Interviewer: The target is tRNA (guanine-N(7)-)-methyltransferase from Clostridiaceae: MRLRRKAWARPELLESNLFIKNPREFKGRFHELFGNKNDICLELGCGKGKFIENIAKENMDKNFVAVDLKDEVLVYVKRKCEELNLNNVRILSFDINYIDEVFEENEVLDIYLNFSTPWPKARHNKRRLTYPRFLQKYIKIMKDDSKIILKTDHEEFFLASIEYLEENDFEIIYKTFDLHSENIKNIMTEYEEKFINKGMKIMHLVSKYKGRGK

The starting binder is a nanobody, numbered sequentially rather than by an antibody scheme: QVQLVESGGGLVQAGDSLRLACAASGIDRSINVMGWFRQAPGKEREYIARIMIYTGSTYYADSVKGRYTISRDNAKNTAYLQMNSLKPEDTANYYCAAGESARRPSDPNRWNYWGQGTQVTVSS

This is the structural model for those sequences.
């Protein structure tokens, strides 16, 4: 199904207590927004929210911010979270280029990058959400020893992302080229569910931020 | 198993250029970086340069920056070190190395595989 710009999407988001209307005003104050001091994790490029719904349900002791640029997909996140009474989720319609303007230093624990655009042509590589420019933005907001957790089906993007991470103060603490062959817990995305029975290999890594000056 | 074989060393005059090659075999997806070290007689191994295999990102030690260029031919699994404006103090045995991580690259213990070395001698 192709999603198109919908005039109805922003008004529906604005009616929800889960939607962050003025994100820059909450910088350093997201614990007030959530009403607790639980750790805050982000999904950058959350799509329709299958992953965020599942991880939030399984981790009620953590807070999650679902980030996407498209209001029309975020409406699905809003509806799912309201139906399930998931009060540990907030919804952010925001350009990831400026994510360091939303969160304060040490405000974010883990960042999830699920099937982000691989931009395989060399001239477009700087658009990758794992490119050093973006990693430097994430570092500004992440706690020491926090993680970037990635899934992709694009091998060149996966291998390049390992290099970007290692050059920018992250250590790869786990990686696999075939996640579904592993005996580990995995929270499925909508994309994975669609393609699991077609033999697609999902590559996965967990990287740890080593902290400033390391 | 990963094997690294250096070539291209020799005797040259100050100001000359020389190109070293490091042919790699057995490289798999666990190896992310190739690099060059050198060791002058009586001195410790000195980190010179490295290239990331998949992004092509390069780094050079200050002693050689602007004079040396590292590159890689992915089809041949071969890294090259182009050395220009050579000085007598560049005289050393040059070693190719490969590793799983580019963290702390000046530490020789961070590199998983080493070649046998190729001698470069620069006369005055």
């Amino acid at each position: 199904m192709r999603l198109r710009r919908k005039a109805w999407a922003r008004p529906e988001l604005l009616e929800s207590n889960l939607f962050i209307k003025n994100p820059r005003e909450f910088k350093g104050r997201f614990h007030e927004l959530f009403g607790n001091k639980n750790d805050i994790c982000l999904e950058l490029g959350c799509g329709k929210g299958k992953f965020i719904e599942n991880i939030a349900k399984e981790n009620m002791d953590k807070n999650f911010v679902a980030v996407d640029l498209k209001d029309e997909v975020l409406v699905y996140v809003k509806r799912k979270c309201e139906e399930l009474n998931l009060n540990n989720v907030r919804i952010l319609s925001f350009d990831i280029n400026y994510i360091d303007e939303v969160f304060e230093e040490n405000e974010v624990l883990d960042i999830y990058l699920n099937f982000s655009t691989p931009w395989p042509k060399a001239r477009h590589n700087k658009r990758r959400l794992t490119y050093p420019r973006f990693l430097q933005k994430y570092i500004k907001i992440m706690k020491d020893d926090s993680k970037i957790i990635l899934k992709t089906d694009h091998e060149e993007f996966f291998l390049a992302s390992i290099e970007y991470l290692e050059e920018n103060d992250f250590e790869i603490i786990y990686k696999t080229f075939d996640l579904h062959s592993e005996n580990i817990k995995n929270i499925m995305t909508e994309y994975e569910e669609k393609f699991i029975n077609k033999g697609m290999k999902i590559m996965h890594l967990v990287s740890k931020y080593k902290g400033r000056g390391k | 198993q990963v094997q690294l074989v250096e070539s291209g060393g020799g005797l040259v005059q100050a100001g000359d250029s020389l190109r070293l090659a490091c042919a790699a075999s057995g490289i798999d997806r666990s190896i992310n970086v190739m690099g060059w070290f050198r060791q002058a007689p009586g001195k410790e191994r000195e980190y010179i340069a490295r290239i990331m295999i998949y992004t092509g990102s390069t780094y050079y030690a200050d002693s050689v920056k602007g004079r040396y260029t590292i590159s890689r031919d992915n089809a041949k699994n071969t890294a090259y070190l182009q050395m220009n404006s050579l000085k007598p103090e560049d005289t050393a045995n040059y070693y190719c190395a490969a590793g799983e991580s580019a963290r702390r690259p000046s530490d020789p213990n961070r590199w998983n595989y080493w070649g046998q070395g190729t001698q470069v001698t620069v006369s005055s």

Where do they meet?

Designer: Mostly along an acidic target helix. Binder residues Asn32 in CDR1 and Met52 through Thr55 in CDR2 gather around its Glu163, while binder Arg50 and Ser57 engage its Glu167. Binder Arg29 reaches target Glu155 and Phe177. All the structures and outcomes here are computed predictions, with no assay behind them.

Interviewer: What does Asn32→Arg do in CDR1?

Designer: It ranks far lower than the start. Asn32 rests against target Glu163, but with arginine there is no reliable model of the complex. An acidic neighbour is apparently not enough to make a long, positive side chain fit.

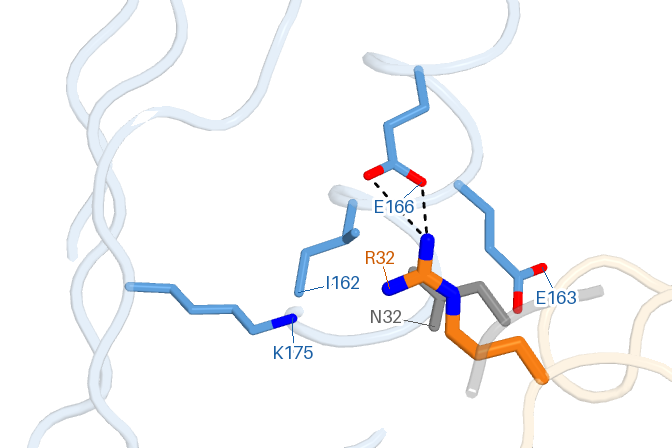
Binder Asn32→Arg, with the old side chain gray, the new one orange, and target Ile162, Glu163, Glu166 and Lys175 blue. These views use one predicted model apiece and draw its polar contacts as dashes; the text follows the consensus of the predictions, so the two can differ.

Interviewer: And Arg29→Asn, in the same loop?

Designer: That is expected to hurt badly. Arg29 forms a salt bridge with target Glu155 and lies against Phe177. Asparagine lacks both the charge and the reach, which may be why the binder can no longer be placed with confidence.

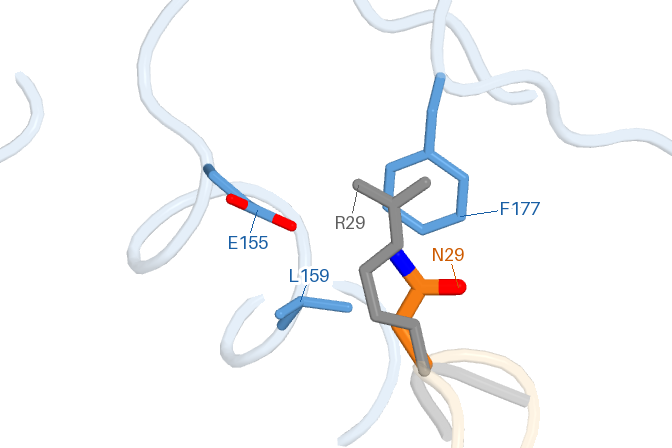
Binder Arg29→Asn near target Glu155, Leu159 and Phe177.

Interviewer: What about Asn32→Phe?

Designer: This design ranks higher than the start and becomes the current lead. Where asparagine meets only target Glu163, phenylalanine also covers Leu159 and Ile162, and binder Arg29 gains contact with that leucine too. The ring probably helps by burying a hydrophobic patch among the helix's charges.

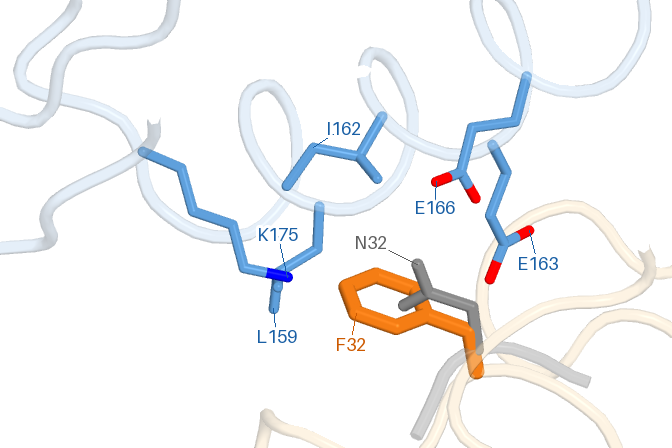
Binder Asn32→Phe with target Leu159, Ile162, Glu163, Glu166 and Lys175.

Interviewer: With Phe32 in place, how does Met52→Arg fare in CDR2?

Designer: It ranks about level, so Met52 stays. Arginine keeps methionine's contact with target Glu163 and adds salt bridges to Glu166 and Glu167, while binder Ser101 gains a hydrogen bond to Glu166. However, binder Arg50 loses its own bridge to Glu167, so the gains and the loss may cancel.

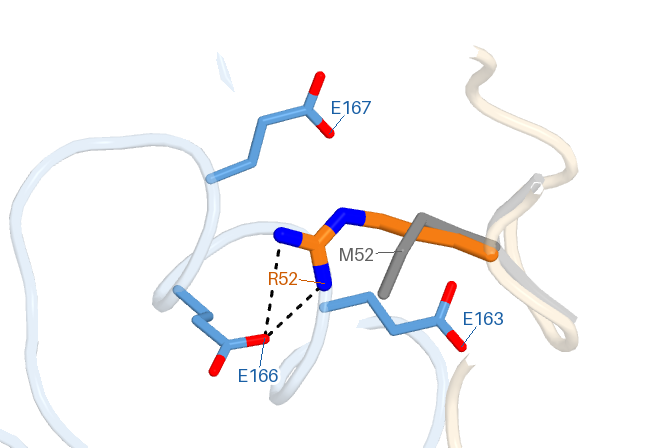
Binder Met52→Arg beside target Glu163, Glu166 and Glu167.

Interviewer: And Ser57→Leu, further along CDR2?

Designer: It ranks lower. Serine's hydroxyl hydrogen-bonds to target Glu167, whereas leucine has no polar group to offer and only grazes Tyr164. Binder Tyr59 picks up contact with Glu167, but that seems a poor replacement for the bond.

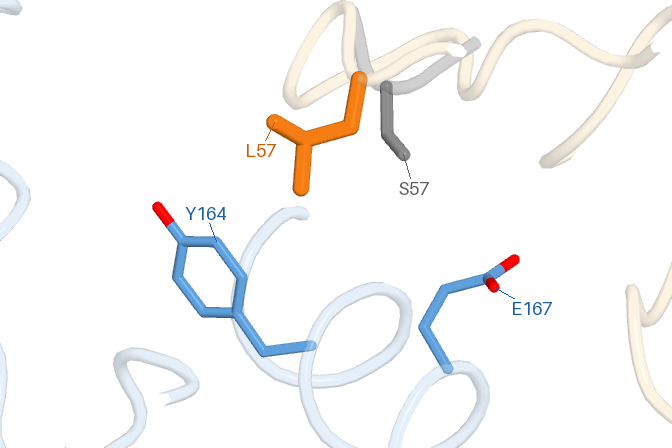
Binder Ser57→Leu with target Tyr164 and Glu167.

Interviewer: What happens with Tyr54→Met?

Designer: The ranking hardly moves, and Tyr54 is kept. Both residues lie against target Leu159 and Glu163 and bond to Glu163 through their backbone. Methionine also reaches target Glu156 and Ala160. Elsewhere, binder Met52 meets target Glu167, and binder Ser101 and Ala102 bond to Glu166. The contacts don't explain why these additions bring no advantage.

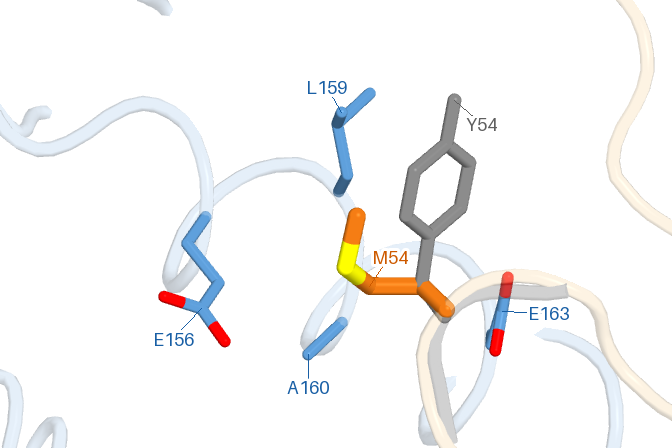
Binder Tyr54→Met among target Glu156, Leu159, Ala160 and Glu163.

Interviewer: How about Arg50→Ala, also in CDR2?

Designer: That substitution is expected to hurt. The salt bridge to target Glu167 disappears, and alanine makes no lasting contact. Binder Ile53 also loses its backbone bond to target Glu163, and binder Thr55 its contact with Ala160, suggesting that Arg50 helps seat the whole loop.

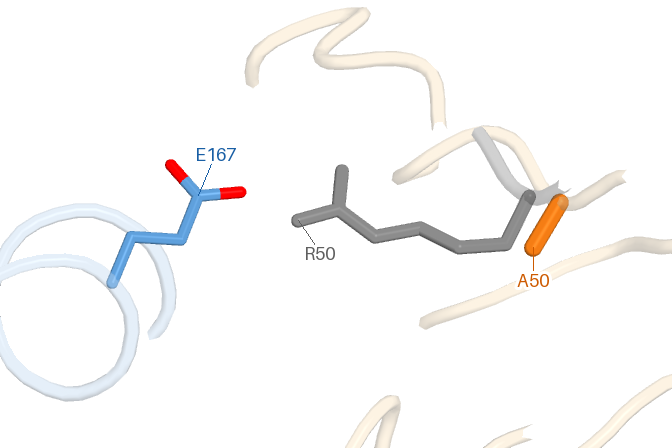
Binder Arg50→Ala and target Glu167.

Interviewer: Back in CDR1, what does Phe32→Ser give?

Designer: A design that ranks far below the current lead. The ring that covers target Leu159, Ile162 and Glu163 is gone, and no dependable binding arrangement emerges. Serine is presumably too small and polar for that patch.

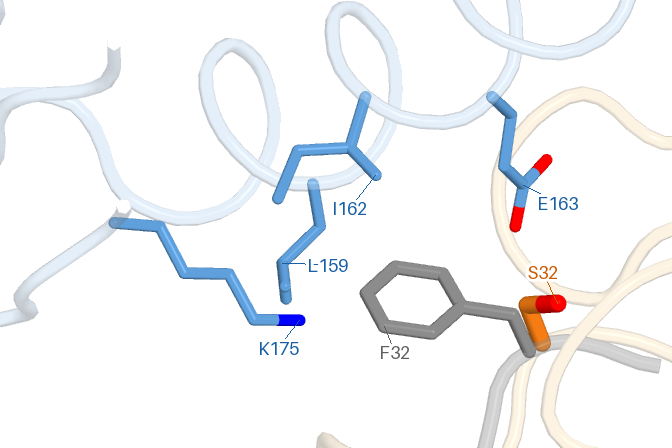
Binder Phe32→Ser near target Leu159, Ile162, Glu163 and Lys175.

Interviewer: And Met52→His?

Designer: It ranks far lower. Methionine sits against target Glu163, while the histidine complex is too uncertain to read contacts from. Since arginine is tolerated in this same background, the position may accept a flexible chain more readily than a rigid ring.

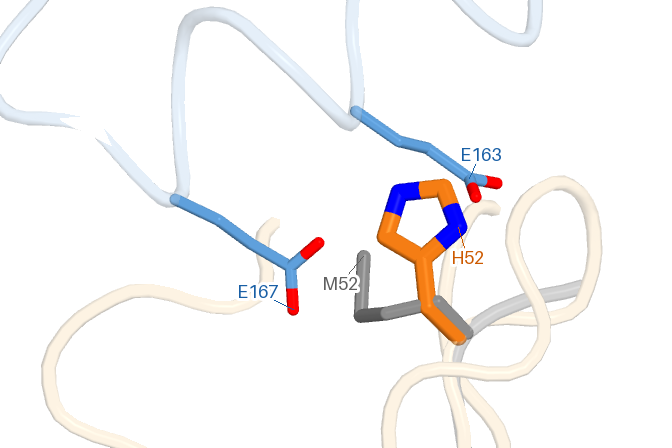
Binder Met52→His, overlaid on the earlier design's pose, with target Glu163 and Glu167.

Interviewer: What about Phe32→Val?

Designer: Valine ranks lower, so Phe32 stays. It only brushes target Ile162, Glu163 and Glu166, and misses Leu159. Binder Met52 gains contact with target Glu167, and binder Ser101 and Ala102 bond to Glu166, without making up the difference. Hydrophobic character alone seems insufficient here without the size to span the patch.

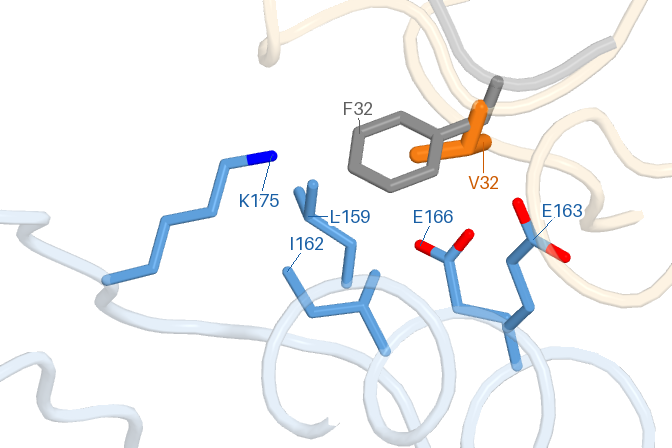
Binder Phe32→Val with target Leu159, Ile162, Glu163, Glu166 and Lys175.

Interviewer: How does Ser30→Asn do, nearby in CDR1?

Designer: It is expected to help, and joins Phe32 in the current lead. Serine has no consistent target contact, while the longer asparagine just reaches target Lys175 and Phe177. Binder Arg29 meanwhile loses its contact with target Leu159. Such light touches don't clearly account for the gain.

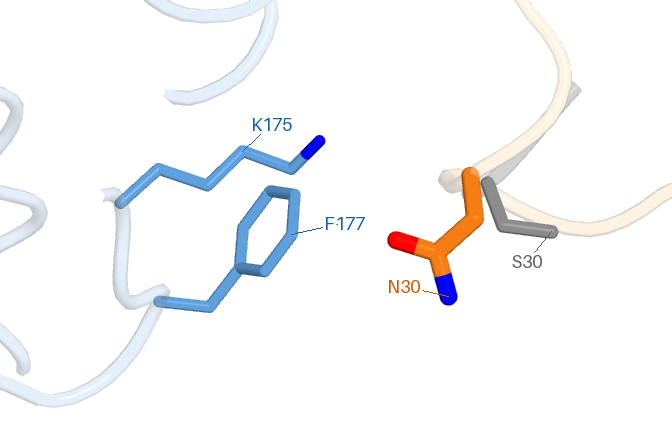
Binder Ser30→Asn beside target Lys175 and Phe177.

Interviewer: And Ile53→Met in CDR2?

Designer: This ranks higher, so the current lead now carries Asn30, Phe32 and Met53. Either residue hydrogen-bonds to target Glu163 through its backbone, so the contacts offer no explanation. An unbranched side chain might suit the loop's shape better, but that is conjecture.

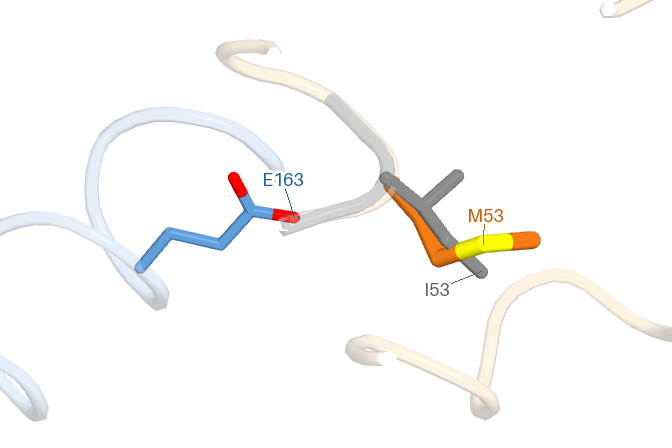
Binder Ile53→Met and target Glu163.

Interviewer: What does Ala102→Tyr do in CDR3?

Designer: It drops the ranking sharply. In the current lead, Ala102 bonds to target Glu166 through its backbone. Tyrosine keeps that bond and presses against Glu166 and Glu167, but binder Ser101 loses its hydrogen bond to Glu166, and binder Arg103 its contact there. The bulky ring seems to displace its neighbours.

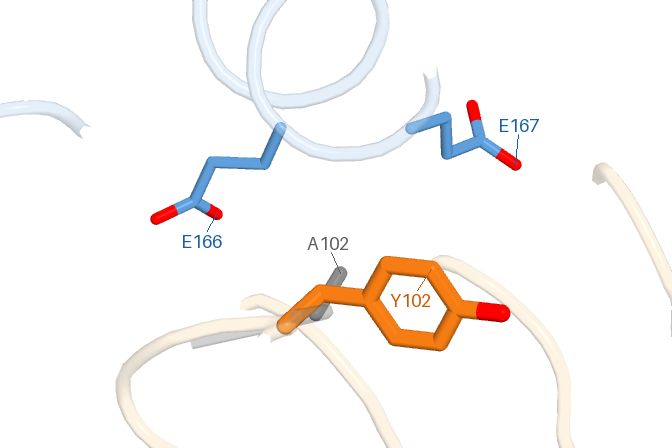
Binder Ala102→Tyr near target Glu166 and Glu167.

Interviewer: And Ala102→Asn?

Designer: That also ranks far lower. Asparagine loses the backbone bond and merely skims target Glu166 and Glu167, while binder Arg103 again comes away from Glu166. Both replacements are larger than alanine, so this loop probably needs a small residue here to sit close to the helix.

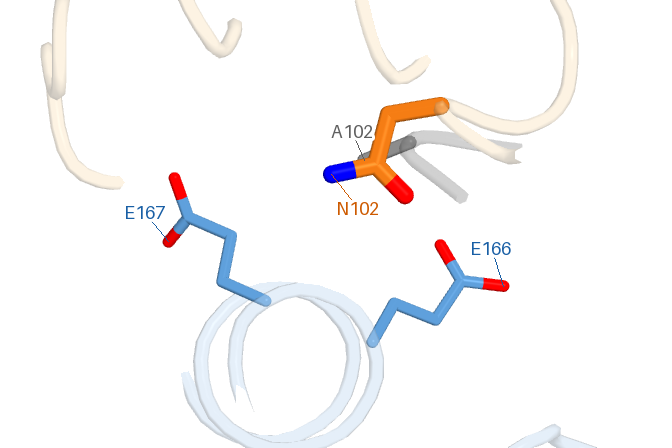
Binder Ala102→Asn with target Glu166 and Glu167.

Interviewer: How does Met52→Arg fare now that Asn30 and Met53 are present?

Designer: Here it ranks lower. Arginine retains the contact with target Glu163 and both lies against Glu167 and forms a salt bridge with it, while binder Arg29 regains target Leu159. But there is no bridge to Glu166 this time, and binder Ser57 and Ser101 lose their hydrogen bonds to Glu167 and Glu166. In both backgrounds, arginine appears to compete for glutamates that already have partners.

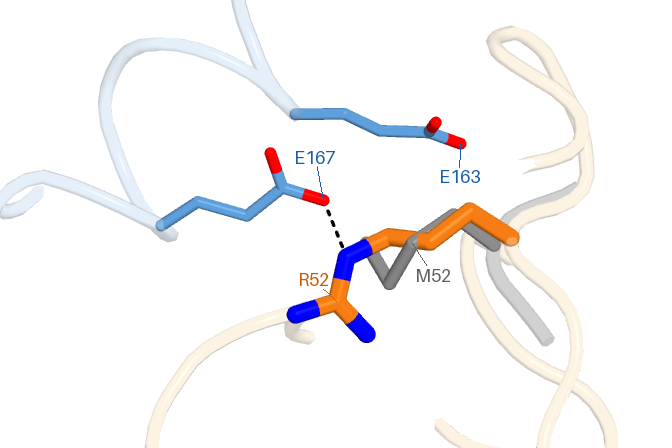
Binder Met52→Arg beside target Glu163 and Glu167.

Interviewer: What about Arg103→Ser in CDR3?

Designer: It is expected to hurt. Arg103 stretches along target Glu166 and Glu171 and hydrogen-bonds to the backbone of Lys214. Serine manages only a faint contact with target Lys210, so the lost reach is a likely cause.

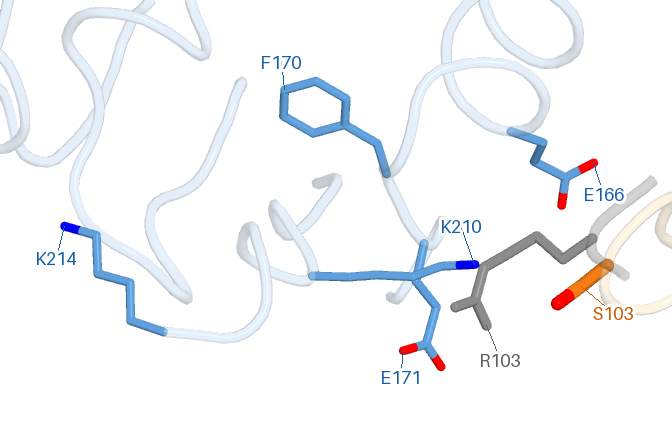
Binder Arg103→Ser with target Glu166, Phe170, Glu171, Lys210 and Lys214.

Interviewer: Which design comes out best overall?

Designer: The one carrying Ser30→Asn/Asn32→Phe/Ile53→Met. It ranks far higher than the start, and its interface is predicted with confidence. Its sequence is: QVQLVESGGGLVQAGDSLRLACAASGIDRNIFVMGWFRQAPGKEREYIARIMMYTGSTYYADSVKGRYTISRDNAKNTAYLQMNSLKPEDTANYYCAAGESARRPSDPNRWNYWGQGTQVTVSS

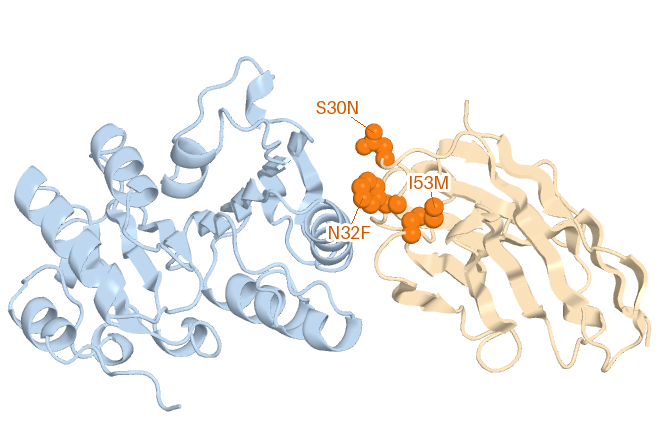
The whole final complex, with the target pale blue, the binder pale orange, and side chains that differ from the start as orange spheres.

Interviewer: So what does this target want from a binder?

Designer: The predictions favor covering the helix's hydrophobic patch while giving its glutamates well-placed partners. In CDR1, that means a large hydrophobic ring, Phe32, over target Leu159 and Ile162, with Arg29 reaching target Glu155 and Phe177. Asparagine is preferred at binder position 30, as is methionine at 53, though the reasons are unclear.

In CDR2, the backbone of residues 53 to 55 holds target Glu163, and position 54 accepts tyrosine or methionine. Binder Arg50 and Ser57 supply a charge and a hydroxyl for target Glu167. In CDR3, the predictions favor a small Ala102 and a long Arg103 beside target Glu166.

They disfavor small or charged residues at binder position 32, histidine at 52, leucine at 57, larger side chains at 102, and shortening the arginines at 29, 50 or 103. Although the site is acidic, an extra arginine at 32 or 52 brings no predicted benefit, and new contacts tend not to pay when they displace existing hydrogen bonds or salt bridges.